# Side-chain edits in a minibinder against a RiboL-PSP-HEPN domain protein

The starting design is a 69-residue minibinder modelled against a RiboL-PSP-HEPN domain-containing protein from Actinomycetes.

Target sequence: MVGGPAPGRRTRTQAINWALVVILSSELQGFFRDLHDESAEFLALRLARGNQSHFTLMRNNFTANRELDRVNPKPETIKADFARLGVDLWSDIEARVQSGARWRQQLDRLNQARNAVAHNDPVRVSRLVAAGYPLNLATVNAWRAACIGVARNADKVVGDHMMKATGVRPW

Starting binder sequence: KIFYLLDDDIDLEKIKKIVEKYDDIDNEEEIKEKIEEIIENGDENSEEGQEEIAILMILLLIFELEKNQ

Folding the sequences together gives this model.
């Protein structure tokens, strides 16, 4: 064998950064799943007006086979799930906060990073580095900041929508 | 629900330095048992408990990632 590179064994520092990417992506998904659950429940309850059959119908249709239960979070699948509740999620966040579009792009890159790590795919990792997203702690902290900013603003945007849709503030 | 890395008070630099010092990670089940112990004792609501869980989750994920190499 010509002196090729060593097998793709990760350094300790690289392994930590990869683990942080996976955990961060998982926590983001958990946050959005919780927000979606609470919102769907609230909306179905208010719209059903005490009719249990309507409540069950609406809640089931709001949450059945949603992307948040099946795939790792990315902006487009999160958008699709919240559209079921009548929320134009990214448009509303971006109208609130100048950084919203940048955060959305960063979350898309985080999803790409999570998938690259999960598949142990050096080609995808190289693409992320070339796009300005080396898998180091500084990038992870930037992704973490974007997740925190998005989570705070999504909570506000969805709550405002629920108030508008029902006349009652959920949180 | 507690989101350990989405908590602005968690210091990832500190956690990474602590995890880097774990040279002899030997037992995935021991890590899981320690996480369960922290939760059973109610310590997961303290800053120190949340930090320890984050460290243990990172160690668990490193173990899983190395298993798949």
């Amino acid at each position: 064998m010509v002196g090729g590179p060593a097998p793709g064994r990760r350094t300790r520092t690289q392994a930590i950064n990869w683990a942080l990417v996976v955990i961060l992506s998982s926590e983001l998904q958990g946050f959005f799943r919780d927000l979606h659950d609470e919102s769907a429940e609230f909306l179905a309850l208010r719209l059903a007006r005490g009719n249990q059959s309507h409540f069950t119908l609406m809640r089931n249709n709001f949450t059945a086979n949603r992307e948040l239960d099946r795939v790792n979070p990315k902006p487009e699948t999160i958008k699709a799930d919240f559209a079921r509740l009548g929320v134009d999620l990214w448009s509303d966040i971006e109208a609130r906060v100048q950084s919203g579009a940048r955060w959305r792009q960063q979350l898309d890159r985080l999803n790409q990073a999570r998938n690259a790590v999960a598949h142990n795919d050096p080609v995808r990792v190289s693409r992320l580095v070339a796009a300005g997203y080396p898998l180091n702690l500084a990038t992870v902290n930037a992704w973490r900041a974007a997740c925190i900013g998005v989570a705070r603003n999504a909570d506000k945007v969805v709550g405002d929508h629920m108030m508008k849709a029902t006349g009652v503030r959920p949180w | 629900k507690i989101f350990y890395l989405l908590d602005d008070d968690i210091d990832l630099e500190k956690i990474k330095k602590i995890v880097e010092k774990y040279d002899d990670i030997d037992n995935e089940e021991e890590i899981k048992e320690k996480i369960e112990e922290i939760i059973e004792n109610g310590d997961e609501n303290s800053e120190e408990g949340q930090e320890e869980i984050a460290i243990l989750m990172i160690l668990l994920l490193i173990f899983e990632l190395e298993k798949n190499q």

The binder meets a largely helical surface in three places. Its N-terminal loop lays Phe3 and Leu5 on the target and forms backbone hydrogen bonds to target Glu27 and Arg144. Its first helix runs past target Leu137, Thr13 and Ile16. Its third helix covers a mostly nonpolar stretch of the target, from Ala15 to Ile23.

All structures and outcomes here are computed, and none rests on a binding measurement. Each mutant is built from, and compared with, the best design so far, called the reference.

## The first helix and its flanking contacts

The first mutant carries Glu20Asp. Binder Glu20 hydrogen-bonds to target Thr13 and lies against target Ile16. The mutant is predicted to bind much more weakly, and no reliable pose emerges. Aspartate keeps the charge but is one methylene shorter, so the position probably depends on reach.

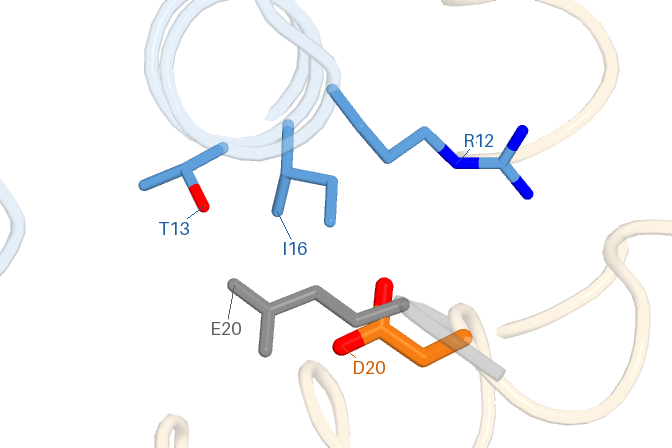
Glu20Asp beside target Arg12, Thr13 and Ile16, with the old side chain gray, the new one orange and target residues blue. Here and below, any dashes link polar atoms that lie close in one sampled model; the text counts only contacts that most of the models share.

Lys16Trp, Val19Tyr and Leu65Gln come together. Binder Lys16 touches target Thr13, Ile16 and Leu137. Val19 contacts target Ile16 and bonds through its backbone to target Arg12, while Leu65 rests on target Trp18, Ala19 and Val117 and makes a backbone hydrogen bond with Arg10. The calculation strongly disfavors the combination and cannot place it with confidence. The aromatic rings may crowd the surface, or glutamine may suit a nonpolar patch poorly; the effects cannot be separated.

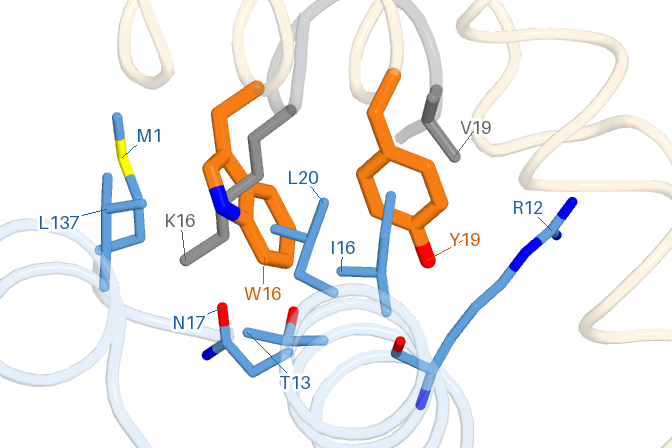
Lys16Trp and Val19Tyr near target Arg12, Thr13, Ile16 and Leu137.

Glu13Ile replaces a binder residue that leans on target Leu137. Computed binding goes down sharply, leaving no dependable model of the complex. The contacts do not explain this, since isoleucine would seem a natural partner for leucine. Its β-branched shape may fit this helical position less well.

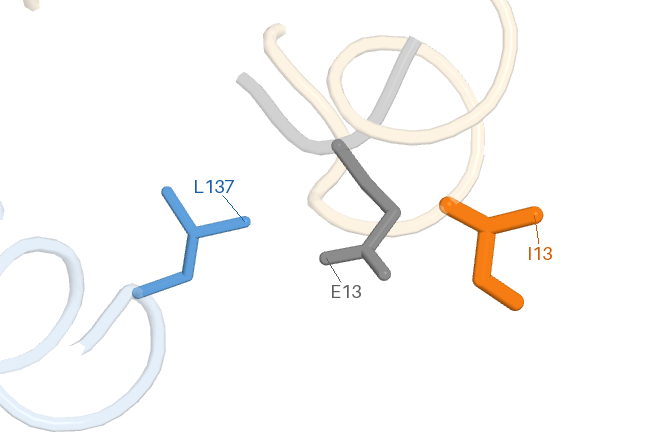
Glu13Ile next to target Leu137.

## The N-terminal loop and its support

Leu5Met, Asp7Ala and Ile25Pro are tried together. Binder Leu5 sits among target Leu20, Ile23, Leu24 and Glu27, with backbone hydrogen bonds to Glu27 and Arg144. The Asp7 backbone also bonds to target Arg144, and Ile25 only grazes target Arg12. These edits are predicted to impair binding severely, and the pose becomes uncertain. An altered fit at position 5 or a changed loop shape at 7 or 25 could be responsible.

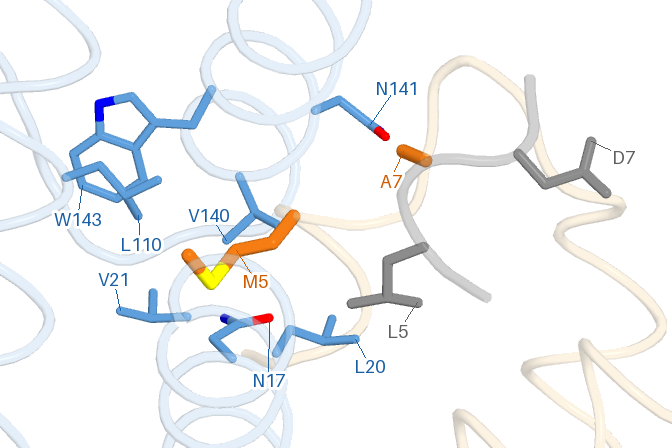
Leu5Met and Asp7Ala laid onto the earlier design's pose, with target residues including Leu20, Val140 and Asn141.

Asp8Leu changes a binder loop residue that lies on target Ile148. This mutant is predicted to bind more tightly and becomes the reference. Leu8 makes a backbone hydrogen bond to target Arg144, while Asp7 loses its own. Binder Leu5 also loses touch with target Leu20, and Lys16 with target Leu137. Removing a short, charged side chain from beside an isoleucine may help, though the contacts offer no clear explanation.

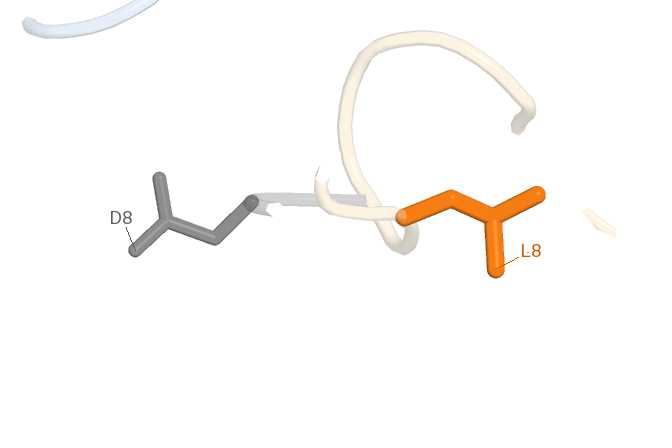
Asp8Leu, with the old binder laid onto the new pose and no target residue close enough to be drawn.

The next mutant pairs Phe3Arg with Met57Ile. Binder Phe3 covers target Glu27, Gly30 and Phe31, and Met57 meets target Ile23. The pair is predicted to be highly deleterious, with no trustworthy pose. A flat ring plausibly suits the surface over a glycine better than arginine does, even with acidic residues nearby, but the edit at 57 may contribute.

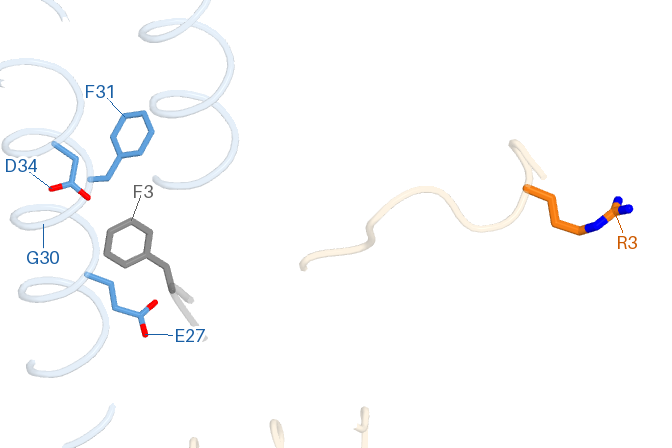
Phe3Arg laid onto the earlier design's pose, facing target Glu27, Gly30, Phe31 and Asp34.

Leu5Arg, Leu12Asn and Leu61Met replace three binder leucines. Leu5 contacts target Ile23, Leu24 and Glu27; Leu12 contacts target Leu137 and Arg144; Leu61 contacts target Ala19, Val22 and Ile23. Computed binding falls steeply, and the mutant finds no convincing position on the target. Placing charged or polar groups against hydrophobic side chains is a likely cost, although no edit is isolated.

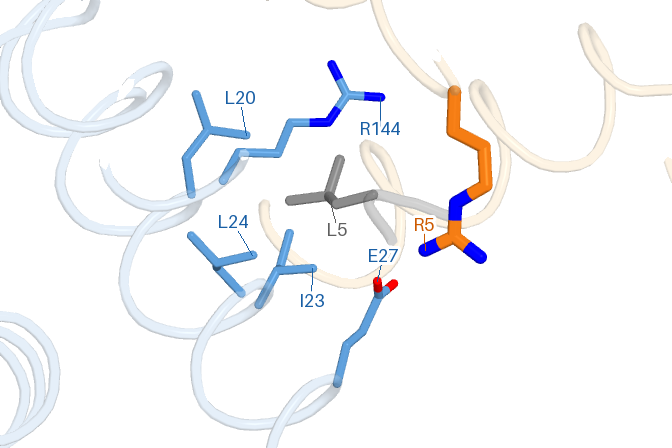
Leu5Arg laid onto the earlier design's pose, among target Leu20, Ile23, Leu24, Glu27 and Arg144.

Leu8Glu puts an acid back at binder position 8, where leucine's backbone bonds to target Arg144. The calculation disfavors it, and Leu8 stays. Glu8 touches target Ile148 and forms a salt bridge with Arg152. The contacts of binder Leu5, Asp7 and Lys16 lost with Asp8Leu return, but Leu12 separates from target Leu137. That loss may matter, and an exposed salt bridge often gains little over leaving both charges in water.

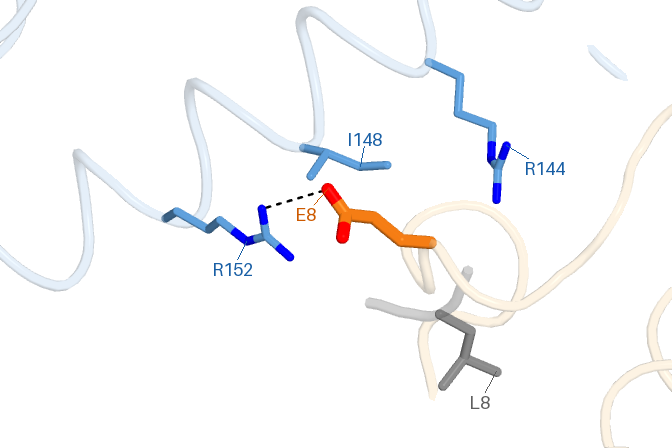
Leu8Glu near target Arg144, Ile148 and Arg152, with the old binder laid onto the new pose.

## The third helix and neighboring positions

Leu61Val and Leu65Phe alter successive turns of the third helix. Binder Leu61 rests on target Ala19, Val22 and Ile23, and Leu65 on target Trp18, Ala19 and Val117. The mutant is predicted to bind far more tightly, and both edits enter the reference. Val61 keeps the same partners. Phe65 retains target Trp18 and Ala19, gives up Val117, and reaches Val22 and Arg10. The ring may cover this patch more fully while the smaller valine makes room, but neither edit is tested alone.

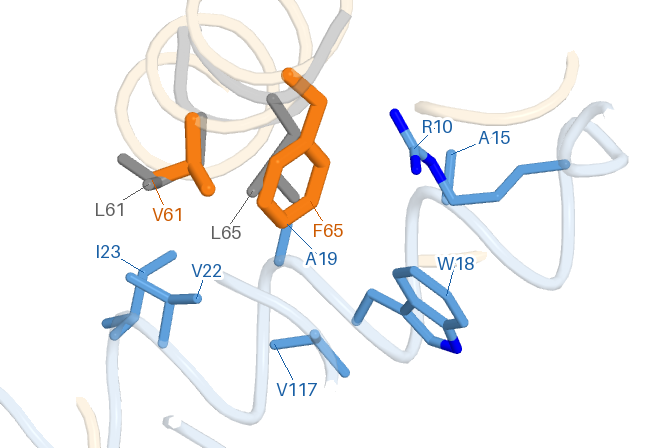
Leu65Phe and Leu61Val against target Arg10, Trp18, Ala19, Val22 and Ile23.

Lys16Gln, Asp24Ser and Phe65Met follow. Binder Lys16 touches target Thr13 and Ile16, Asp24 has no lasting target contact, and Phe65 spans target Arg10, Trp18, Ala19 and Val22. Together they are predicted to impair binding greatly. Neither Gln16 nor Ser24 engages the target steadily, and Met65 keeps only Trp18 and Ala19. Contacts also shift along the binder's N-terminal loop, and binder Asp23 gains a salt bridge with target Arg12. Reduced coverage at 16 and 65 is a plausible cause.

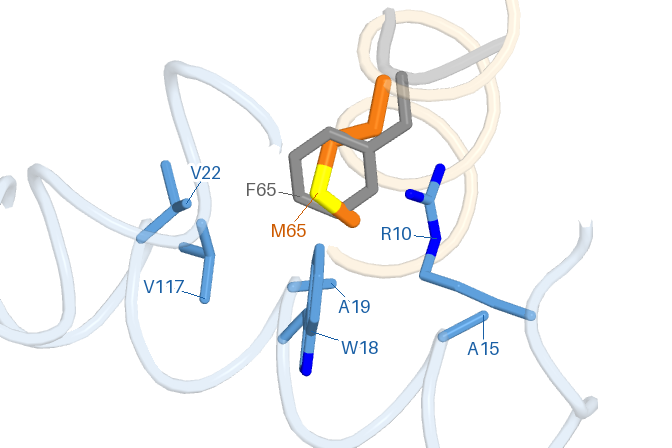
Phe65Met with target Arg10, Trp18, Ala19 and Val22.

Ile58Tyr, Val61Leu and Ile62Met reshape the middle of this helix. Binder Ile58 lies on target Ile16, Leu20 and Ile23, Val61 on target Ala19, Val22 and Ile23, and Ile62 on target Ala15 and Ile16. Predicted binding is much weaker, and the modelled placement is unreliable. Leu61 was accommodated in the starting design, so crowding by Tyr58 or Met62 is a reasonable suspicion, though leucine may also fit differently beside Phe65.

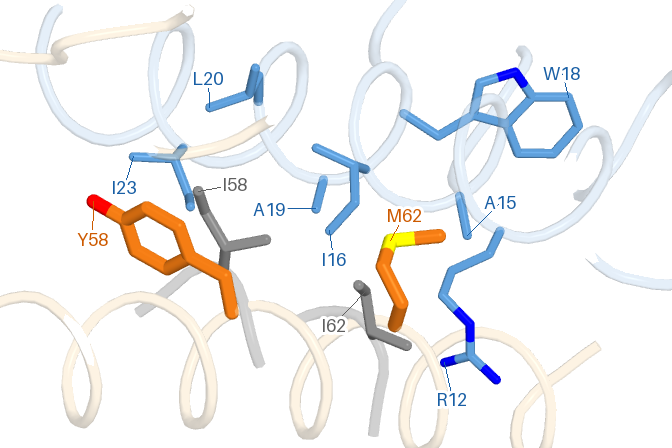
Ile58Tyr and Ile62Met near target Ala15, Ile16, Ala19, Leu20 and Ile23.

## Aromatic and aliphatic contacts across the interface

Phe3Ile and Glu66Leu lie near opposite ends of the binder. Phe3 covers target Glu27, Gly30 and Phe31, whereas Glu66 just brushes target Arg10. The calculation heavily disfavors the mutant and yields no firm pose. Both mutants lacking the Phe3 ring fare badly, which suggests that hydrophobicity alone is insufficient there, though each carries a second edit.

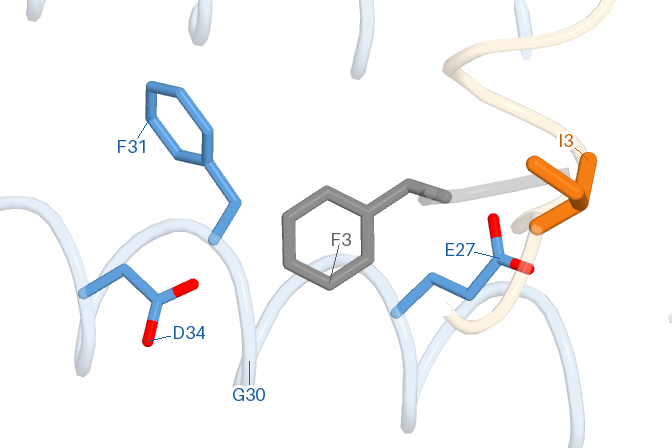
Phe3Ile laid onto the earlier design's pose, beside target Glu27, Gly30, Phe31 and Asp34.

Leu12Phe enlarges the binder residue that meets target Leu137 and Arg144. Computed binding goes down substantially. Phe12 keeps target Leu137 but contacts Thr13 and Ile16 in place of Arg144. Binder Val19 and Tyr22 lose their backbone bonds to target Arg12, and Phe3 leaves target Gly30, while Lys1 gains target Phe31 and salt bridges with Glu38 and Asp155. The ring appears to shift the binder as a whole, at a cost the new salt bridges do not repay.

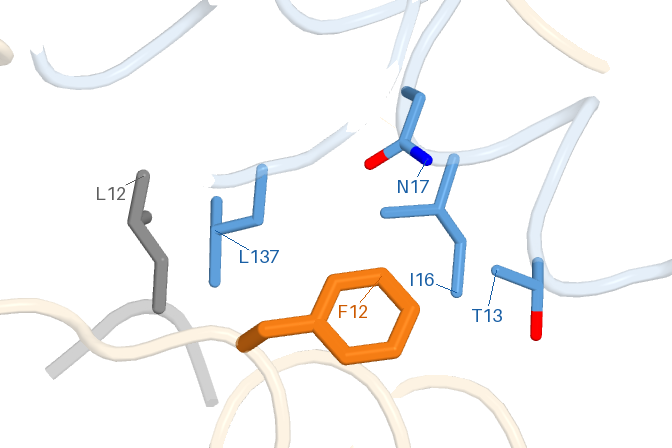
Leu12Phe near target Thr13, Ile16, Asn17 and Leu137, with the old binder laid onto the new pose.

Leu5Phe is combined with Lys16Met. Binder Leu5 contacts target Ile23, Leu24 and Glu27, and Lys16 contacts target Thr13 and Ile16. The combination is predicted to be strongly deleterious. Phe5 preserves its backbone bonds and adds target Leu20, while Met16 trades target Thr13 for Arg12. However, binder Glu20 loses both target Thr13 and Ile16, and Tyr22 loses its bond to target Arg12. Either edit could be displacing the end of the first helix.

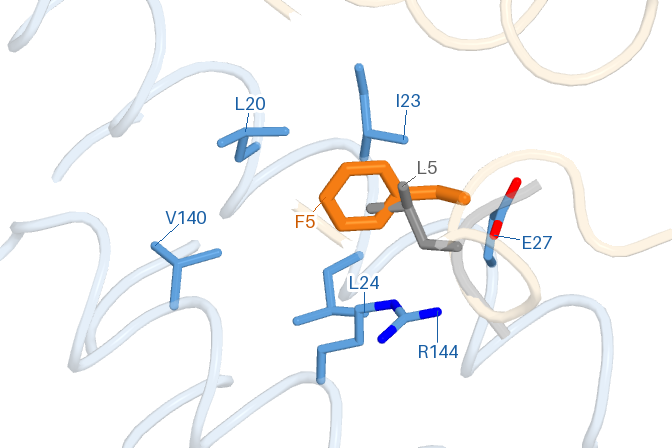
Leu5Phe among target Leu20, Ile23, Leu24, Glu27, Val140 and Arg144.

Another mutant carries Lys16Val, Ala54Ile and Glu66Gln. Binder Lys16 lies against target Thr13 and Ile16, Ala54 makes no persistent contact, and Glu66 skims target Arg10. The set is predicted to improve binding, and all three edits are carried forward. Val16 touches target Ile16 and Leu137, while Ile54 and Gln66 have no stable partners on the target. A compact nonpolar residue may suit position 16 better than the longer ones tried, but indirect effects from 54 or 66 remain possible.

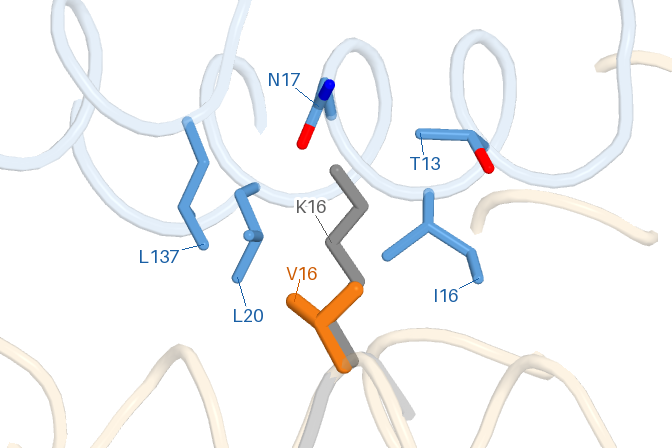
Lys16Val with target Thr13, Ile16, Leu20 and Leu137.

Leu8Glu is tested on this reference, in which binder Leu8 rests on target Ile148. Here it is predicted to be neutral, and the reference is unchanged. Glu8 again pairs with target Arg152, but binder Leu12 now keeps target Leu137. The salt bridge may roughly offset the lost nonpolar contact, and the earlier penalty seems to depend on the rest of the design.

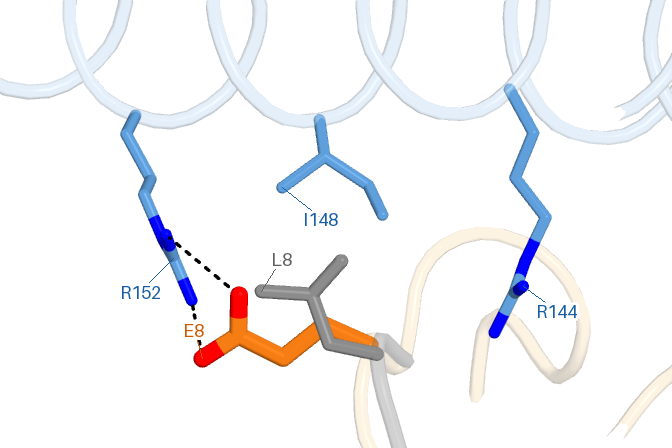
Leu8Glu with target Arg144, Ile148 and Arg152.

Leu8Glu is also paired with Ile58Val. Binder Leu8 touches target Ile148, and Ile58 touches target Ile16 and Leu20. Computed binding stays about level, so neither edit is adopted. Glu8 forms the same salt bridge, and Val58 retains both partners and adds target Ile23. Since Leu8Glu alone is neutral here, the slightly smaller residue at 58 appears to be tolerated.

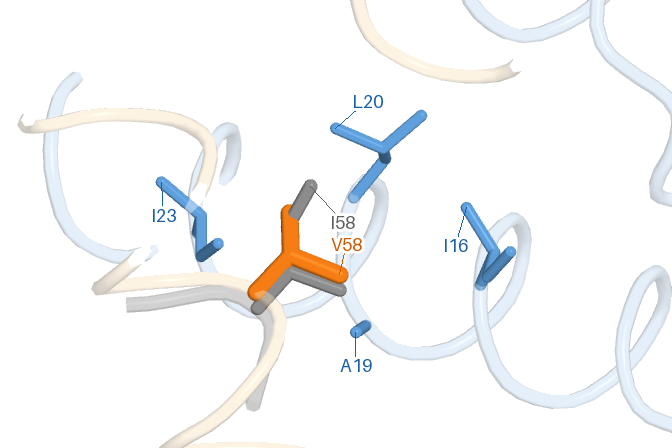
Ile58Val against target Ile16, Ala19, Leu20 and Ile23.

## The resulting interface

The best design carries Asp8Leu, Lys16Val, Ala54Ile, Leu61Val, Leu65Phe and Glu66Gln. It is predicted to bind far more tightly than the starting design, with a confidently modelled interface.

Final binder sequence: KIFYLLDLDIDLEKIVKIVEKYDDIDNEEEIKEKIEEIIENGDENSEEGQEEIIILMILLVIFEFQKNQ

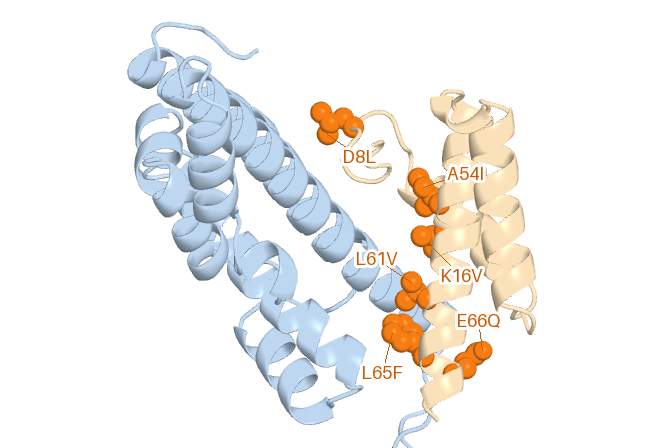
The whole final complex, with the target pale blue, the binder pale orange and side chains that differ from the start as orange spheres.

The predictions favor closely fitted nonpolar side chains over this target's hydrophobic surface. On the binder's third helix, that means Phe65 over target Trp18, Ala19 and Val22, with branched residues at 58, 61 and 62. In the loop, they favor keeping Phe3 over target Gly30 and Phe31, Leu5 against target Ile23 and Leu24, and the backbone bonds to target Glu27 and Arg144. These preferences, like that for a compact Val16, come from combined edits and are tentative.

Single edits support keeping binder Leu12 and Glu13 beside target Leu137, and a full-length Glu20 to reach target Thr13. Position 8 is more permissive: leucine is favored over aspartate, and glutamate at best matches leucine. The calculations argue against extra bulk on the first helix, polar groups at the hydrophobic contacts, and new salt bridges that come at the expense of the existing fit.